Mutating a nanobody against a bacterial AAA+ ATPase domain-containing protein

Target, the AAA+ ATPase domain-containing protein: MTKILKKYTIIPPELYVKRSADNQLQNIIDEMERPGYVLVARQMGKTNLLFNAKRELENDNRLFVYVDLSNTFEKERECYQNIVDLIIEPNENILRESIPEIISLRQLKLSPHQEYLKSLRIILNELQGDLIIILDEIDALRNCNYSDHIFAQIRSTYFARTNFPVLKKITYVLSGVIEPSDLIKDRNKSPFNIGEKIYLDDLLMRSI

Starting nanobody (both chains numbered sequentially): EVQLVESGGGLVQAGGSLRLSCVASGITVEDEFLAWYRQPPGNERDWVATIFSGSTSYADSVKGRFTVSRDNAKNTLYLQMNSLEPEDTATYYCWDEFTQIWGQGTLVTVSS

Co-folded model of the target and the binder:
């Protein structure tokens, strides 16, 4: 079940004012080449940005899946399986052939990473169009002993495109509350050293 | 060219220990997402252990008996295998998740 962030008012489409972050996020999603990182303090309208992107950009050839990572799992494999389940369960009518293959895949003795990557390939081979996975509340992963592996897996999705071109049909949008100084402290090993950082200006609303 | 070369396999009695090595070239093991797999005779390759950065994970069947580690100065990945059982008999492979490259494998035989 996707958690809905209800703490803040979602600005209606007719009152929403695009910022440079909206255009930057749209370009990242249109290009499908690298992940986008929405790394901002709270109260900068992060939820409005992500919600507006989904409502503006989702169509029959582009599926958005929202994953709230604030509820962490004890094991890395459970985290990956949750992401896969959130892709499948709301879309089982268009991903019916993938279900038995993924169940069979989960019976093998693969690493959590390989199980996840192969699950994505199964889904993307069946899916018409592109898949955008929004991973929200990514800072919660810092409390998990497997957080580095999650970010390494995200990176490897882009590297694996060389061998598995179907992975060009998926990209990530990562969202969280991280101060810029925290990003600098994770120097050569930073999980955020790939993709494009998206910084938000203040949230605005049209006057009527 | 990326190469992974395993060594250290051999015959060992049940309850014994072995340390496997995987020497890498063309990559830096410190920066890589590395794993050990094993292939029992006549079976599929099964995941054993993974290391990335400072984090490790293990298959349930080897947890507490096997330890993955690395020596960045020697550009080498290790698998320390303790309390070996006959069911651990397999060809052991190192694997790099980022480059998708396998080593050639090293055979471990655990006798009763």
């Amino acid at each position: 079940m996707t958690k809905i962030l209800k703490k803040y008012t979602i600005i209606p489409p007719e009152l929403y004012v695009k910022r440079s972050a909206d255009n930057q996020l749209q370009n990242i999603i249109d290009e499908m080449e690298r992940p986008g990182y929405v790394l901002v303090a709270r109260q900068m309208g992060k939820t409005n940005l992500l919600f507006n992107a989904k409502r503006e950009l989702e169509n029959d050839n582009r599926l958005f899946v929202y994953v709230d990572l604030s509820n962490t799992f004890e094991k890395e494999r459970e985290c990956y399986q949750n992401i896969v389940d959130l892709i499948i369960e709301p879309n089982e009518n268009i991903l019916r052939e993938s279900i038995p293959e993924i169940i069979s895949l989960r019976q093998l003795k693969l690493s959590p990473h390989q199980e996840y990557l192969k699950s994505l390939r199964i889904i993307l081979n069946e899916l018409q169009g592109d898949l955008i996975i929004i991973l929200d509340e990514i800072d919660a992963l810092r409390n998990c002993n497997y957080s580095d592996h999650i970010f390494a897996q995200i990176r490897s999705t882009y590297f694996a495109r060389t061998n598995f071109p179907v992975l060009k049909k998926i990209t990530y949008v990562l969202s969280g509350v991280i101060e810029p100084s925290d990003l600098i402290k994770d120097r050569n090993k930073s999980p955020f050293n790939i993709g494009e950082k998206i910084y938000l200006d203040d949230l605005l609303m049209r006057s009527i | 060219e990326v190469q992974l070369v395993e060594s250290g396999g051999g015959l060992v009695q049940a309850g014994g220990s072995l340390r496997l090595s995987c020497v890498a070239s063309g990559i830096t093991v410190e920066d890589e997402f590395l794993a050990w797999y094993r292939q029992p005779p006549g079976n599929e390759r099964d995941w054993v252990a993974t290391i990335f950065s400072g984090s490790t994970s293990y298959a349930d069947s080897v947890k507490g008996r096997f330890t993955v580690s690395r020596d960045n100065a020697k550009n080498t990945l290790y698998l320390q295998m303790n309390s070996l059982e006959p069911e651990d008999t397999a060809t052991y492979y190192c694997w790099d998740e980022f480059t998708q490259i396998w080593g050639q494998g090293t055979l471990v035989t655990v006798s009763s």

All structures and binding effects here were computed, and none were measured.

Predicted engagement of the target by the p.Phe33Lys, p.Phe98Tyr mutant waned sharply against the starting design. The nanobody's Phe33 (CDR1) had rested against target His113 and Ala152, and Phe98 (CDR3) against Ala152, Ser156 and Phe159. The mutant could not be placed reliably. Adding charge and polarity at these contacts may have been costly, but neither mutation was isolated.

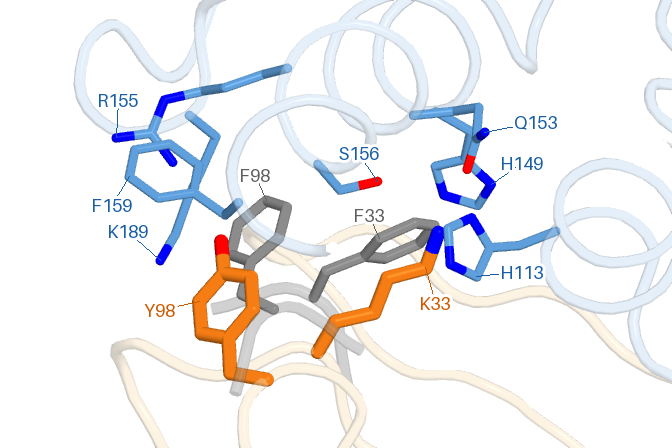
p.Phe33Lys and p.Phe98Tyr near target His113, Ser156 and Phe159, with old side chains gray, new ones orange and target residues blue. Here and below, any dashes link polar atoms that lie close in one sampled model; the text goes by what most predictions agree on, which may be fewer bonds.

Introducing p.His33's imidazole through p.Phe33His, together with p.Gln100Lys, gave much looser predicted binding. Gln100 (CDR3) had lain against target Phe164, a neighbor offering lysine no countercharge, while position 33 became more polar. With no trustworthy model of the complex, the cause stayed uncertain.

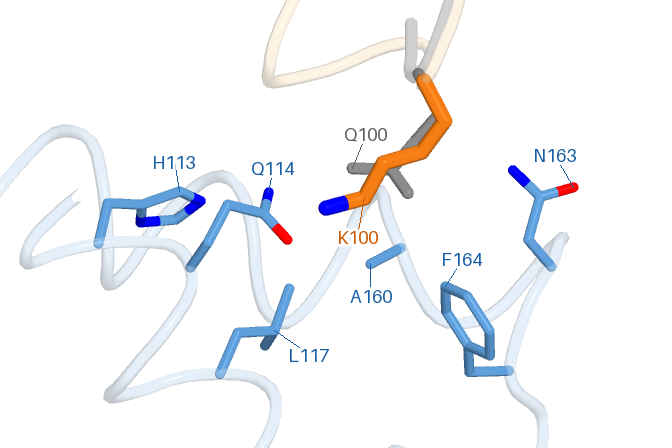
p.Gln100Lys, laid onto the earlier design's pose, near target Leu117, Ala160 and Phe164.

With p.Thr28Asn, p.Ser55His and p.Gln100Phe, the complex was predicted to form more readily, and this became the running best. Phe100 reached target Leu117 and Ala160 as well as Phe164, a hydrophobic patch suited to its ring. His55 (CDR2) kept the backbone hydrogen bond to target His149 and added a hydrogen bond to Asp148. Position 28 (CDR1) made no lasting contact either way, and Phe98 lost target Phe159. The credit could not be divided.

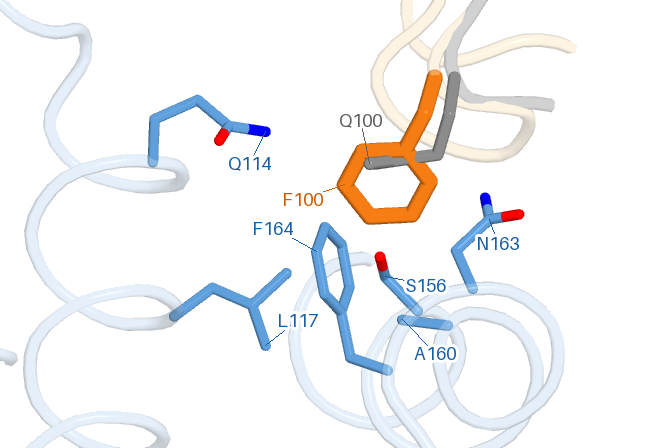
p.Gln100Phe beside target Leu117, Ala160 and Phe164.

Modelled engagement by the p.Glu97Leu, p.Phe98Ser mutant fell far below the running best. Glu97 (CDR3) had hydrogen-bonded to target Ser111 and Gln114, which leucine's side chain cannot do, and serine lacked the ring that had covered Ala152 and Ser156. Either loss might explain why no dependable binding mode emerged.

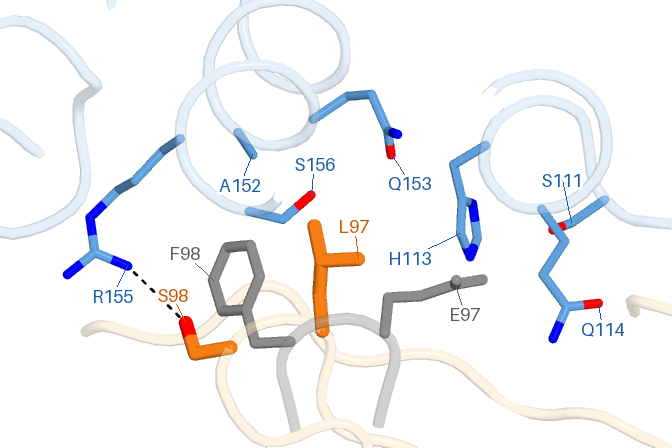
p.Glu97Leu and p.Phe98Ser near target Ser111, Gln114, Ala152 and Ser156.

Introducing p.Glu30Gln and p.Phe100Asp loosened predicted binding greatly. Position 30 (CDR1) gave up only a glancing contact with target Lys189. Asp100 kept target Phe164 but lost Leu117 and Ala160, plausibly because a short, charged side chain suited that patch poorly. The nanobody also shifted, with CDR2 losing contacts to target Asp148 and His149, although framework Asp46 gained a salt bridge to target Lys109.

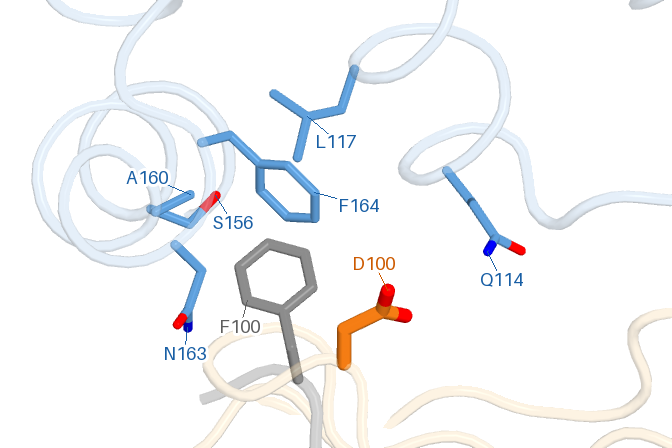
p.Phe100Asp beside target Leu117, Ala160 and Phe164.

After p.Phe33Met and p.Thr99Arg, the complex was expected to form more readily, giving a new running best. Met33 kept target His113 and His149 while letting go of Ala152, and Phe52 (CDR2) gained a backbone hydrogen bond to His149. Thr99 (CDR3) had grazed target Asn163, whereas Arg99 had no consistent partner. Flexible methionine may have fitted the histidines better, though this pair could not establish that.

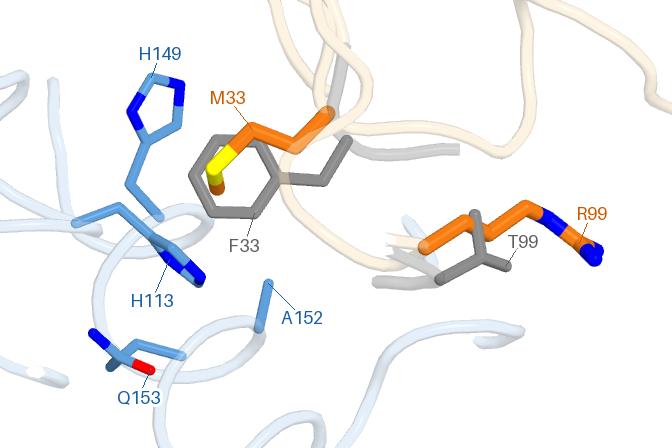
p.Phe33Met and p.Thr99Arg, shown with target His113, His149 and Ala152.

Predicted engagement by the p.Ile51Phe mutant intensified, and it became the running best. This CDR2 position went from no regular contact to merely brushing target His149, so the effect was probably indirect. The larger residue may have repositioned its neighbors, since Phe52 now reached target Asp186, His55 reached Tyr146, and framework Tyr37 settled against Ser111.

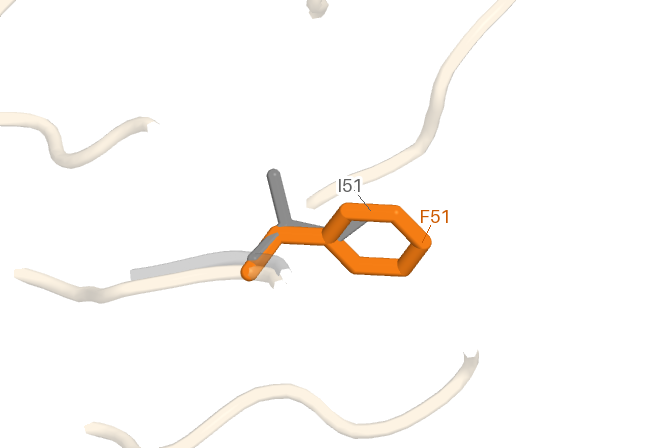
p.Ile51Phe, with no target residue close enough to be drawn.

Introducing p.Met33Tyr gave much looser predicted binding. Tyrosine kept both target histidines, added Ala152 and hydrogen-bonded to His149. However, His55 lost its backbone bond to His149, and Tyr37 lost its snug fit against Ser111. The bulky ring may have gained its contacts at the expense of others.

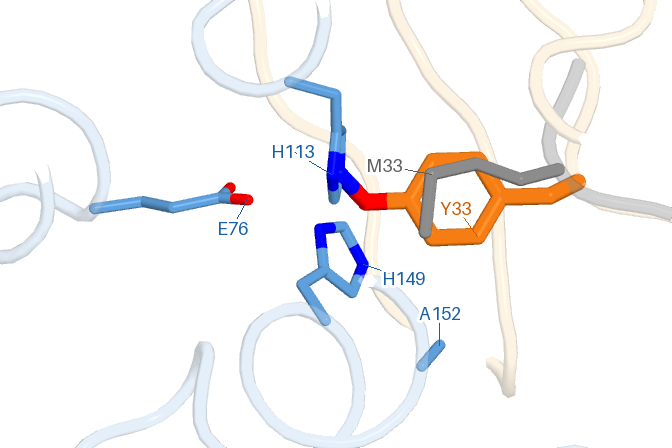
p.Met33Tyr near target His113, His149 and Ala152.

With p.Phe52His and p.Phe98Trp, the complex was predicted to form less readily. His52 retained target Asp148, His149, Ala152 and Lys189 but lost Asp186, while Trp98 touched the same Ala152, Ser156 and Lys189 as phenylalanine. Greater polarity at 52 or extra bulk at 98 could have been responsible, and the contacts did not settle which.

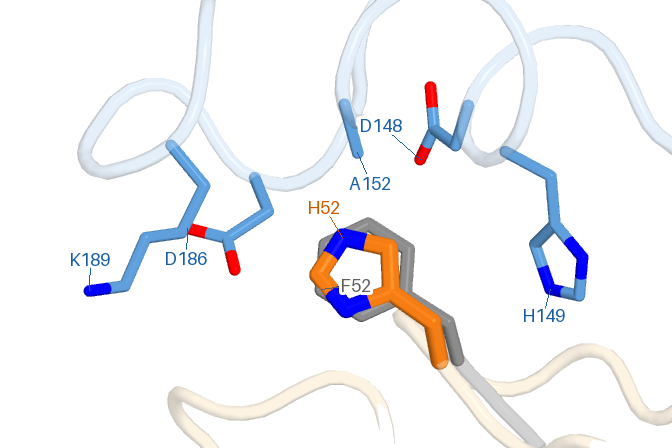
p.Phe52His near target Asp148, His149, Asp186 and Lys189.

Computed engagement by the p.Met33Phe mutant waned. The restored ring regained target Ala152 alongside His113 and His149, so lost contacts did not explain the decline. This lone reversal showed that methionine was favored in this background and, together with tyrosine, suggested that a rigid ring fitted less comfortably.

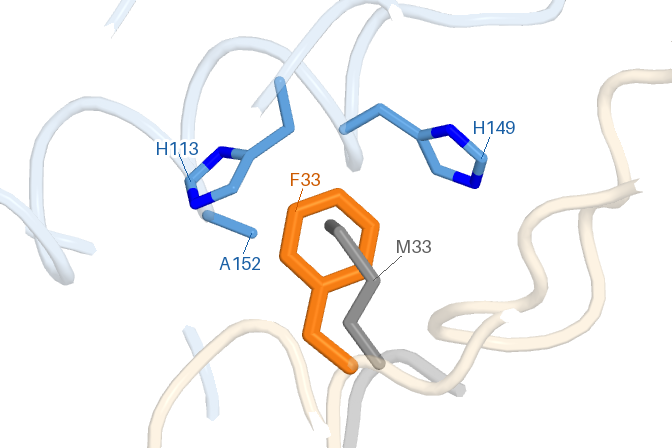
p.Met33Phe near target His113, His149 and Ala152.

Introducing p.Phe100Val loosened predicted binding. Phenylalanine had spanned target Leu117, Ala160, Asn163 and Phe164, while valine only skimmed Asn163. Hydrophobicity alone was apparently insufficient without the size to reach the patch.

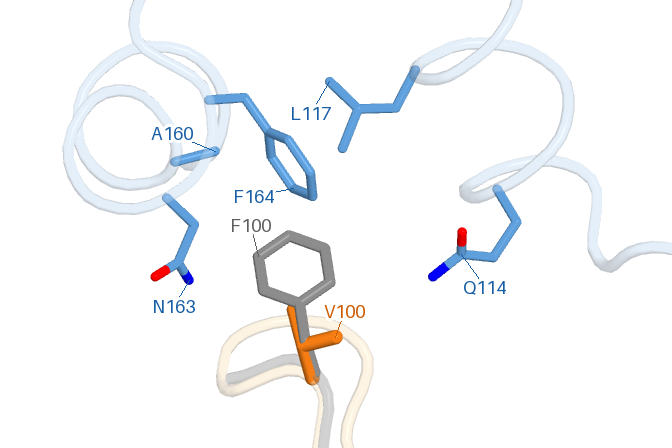
p.Phe100Val near target Leu117, Ala160, Asn163 and Phe164.

After p.Phe52Val and p.Phe100Asn, the complex was expected to form far less readily. Val52 kept only target His149 and Ala152 and lost its backbone hydrogen bond, while Asn100 just grazed Asn163. Met33 also lost target His149, and Tyr37 lost a hydrogen bond to Ser111. Shrinking two large side chains at once probably unsettled the wider interface.

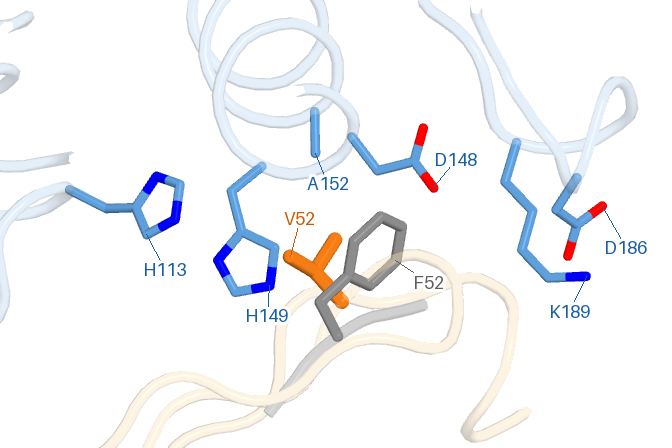
p.Phe52Val near target Asp148, His149, Ala152 and Lys189.

Predicted engagement by the p.Glu97Tyr mutant dropped steeply. Tyrosine still hydrogen-bonded to target Ser111 and lay against His113, but the bond to Gln114 disappeared. Tyr37 also lost its bond to the Ser111 backbone, suggesting that a bulky ring disturbed a polar network that accommodated glutamate.

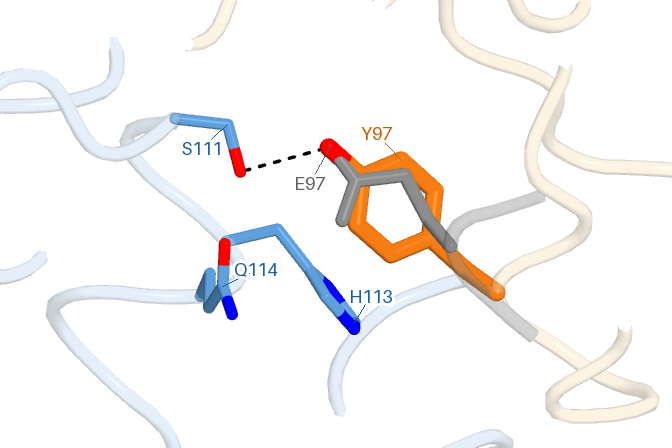
p.Glu97Tyr near target Ser111, His113 and Gln114.

Introducing p.Phe52Leu left predicted binding about steady, and the running best was retained. Leucine lost target Asp148, Ala152 and Asp186 but still contacted His149 and Lys189 and kept the backbone bond to His149. Neighboring Ser53 switched its hydrogen bond from target Asp148 to Asp186. A sizeable nonpolar side chain seemed sufficient here, even without a ring.

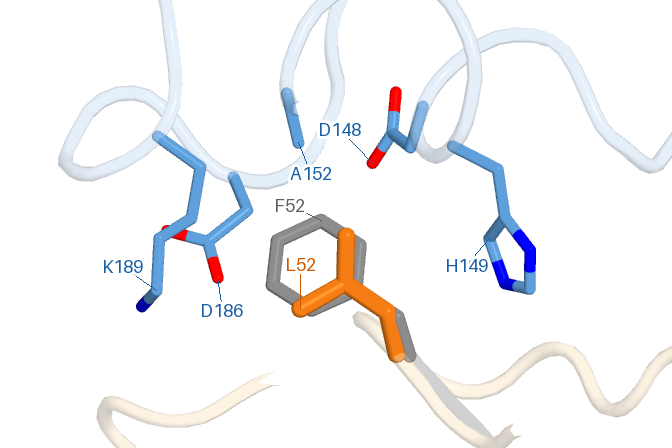
p.Phe52Leu near target Asp148, His149, Asp186 and Lys189.

With p.Phe52Pro and p.Ser53Val, the complex was predicted to form much less readily. Pro52 touched only target His149, without the backbone bond, and Val53 traded serine's hydrogen bond to Asp148 for simple contact with Asp186. His55 lost target Tyr146 and Ser57 lost its bond to Glu76. Proline may have distorted CDR2, though the missing hydroxyl could also have mattered.

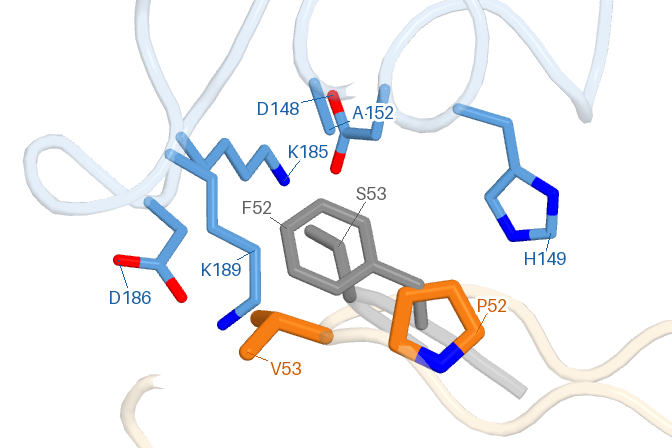
p.Phe52Pro and p.Ser53Val near target Asp148, His149 and Asp186.

The best design overall carried p.Thr28Asn, p.Phe33Met, p.Ile51Phe, p.Ser55His, p.Thr99Arg and p.Gln100Phe. It was predicted to bind far better than the start, with a confidently modelled interface.

Final nanobody: EVQLVESGGGLVQAGGSLRLSCVASGINVEDEMLAWYRQPPGNERDWVATFFSGHTSYADSVKGRFTVSRDNAKNTLYLQMNSLEPEDTATYYCWDEFRFIWGQGTLVTVSS

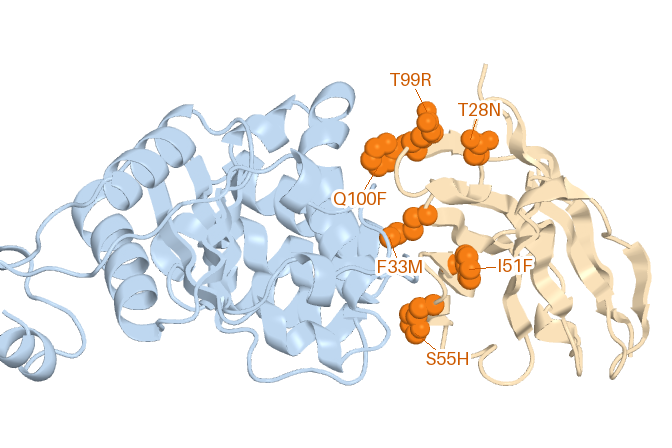
The whole final complex, with the target pale blue, the nanobody pale orange and side chains that differ from the start as orange spheres.

For this target, the predictions favored a large hydrophobic ring at nanobody position 100, covering target Leu117, Ala160 and Phe164, and methionine at 33, against His113 and His149. They favored glutamate at 97 for hydrogen bonds to target Ser111 and Gln114, phenylalanine or leucine at 52 beside His149 and Lys189, and phenylalanine at 51 as probable indirect support.

Phe98, Ser53 and His55 also carried the modelled interface, although none was changed alone. So did the unmutated framework, with Tyr37 and Trp47 holding the target's Lys109 to Pro112 stretch and Asp60 forming a salt bridge with target Lys75.

The predictions disfavored aromatic rings at 33, tyrosine at 97 and valine at 100. With less certainty, because they came in pairs, they also argued against charged or small polar residues at 100, valine or proline at 52, and replacing Phe98.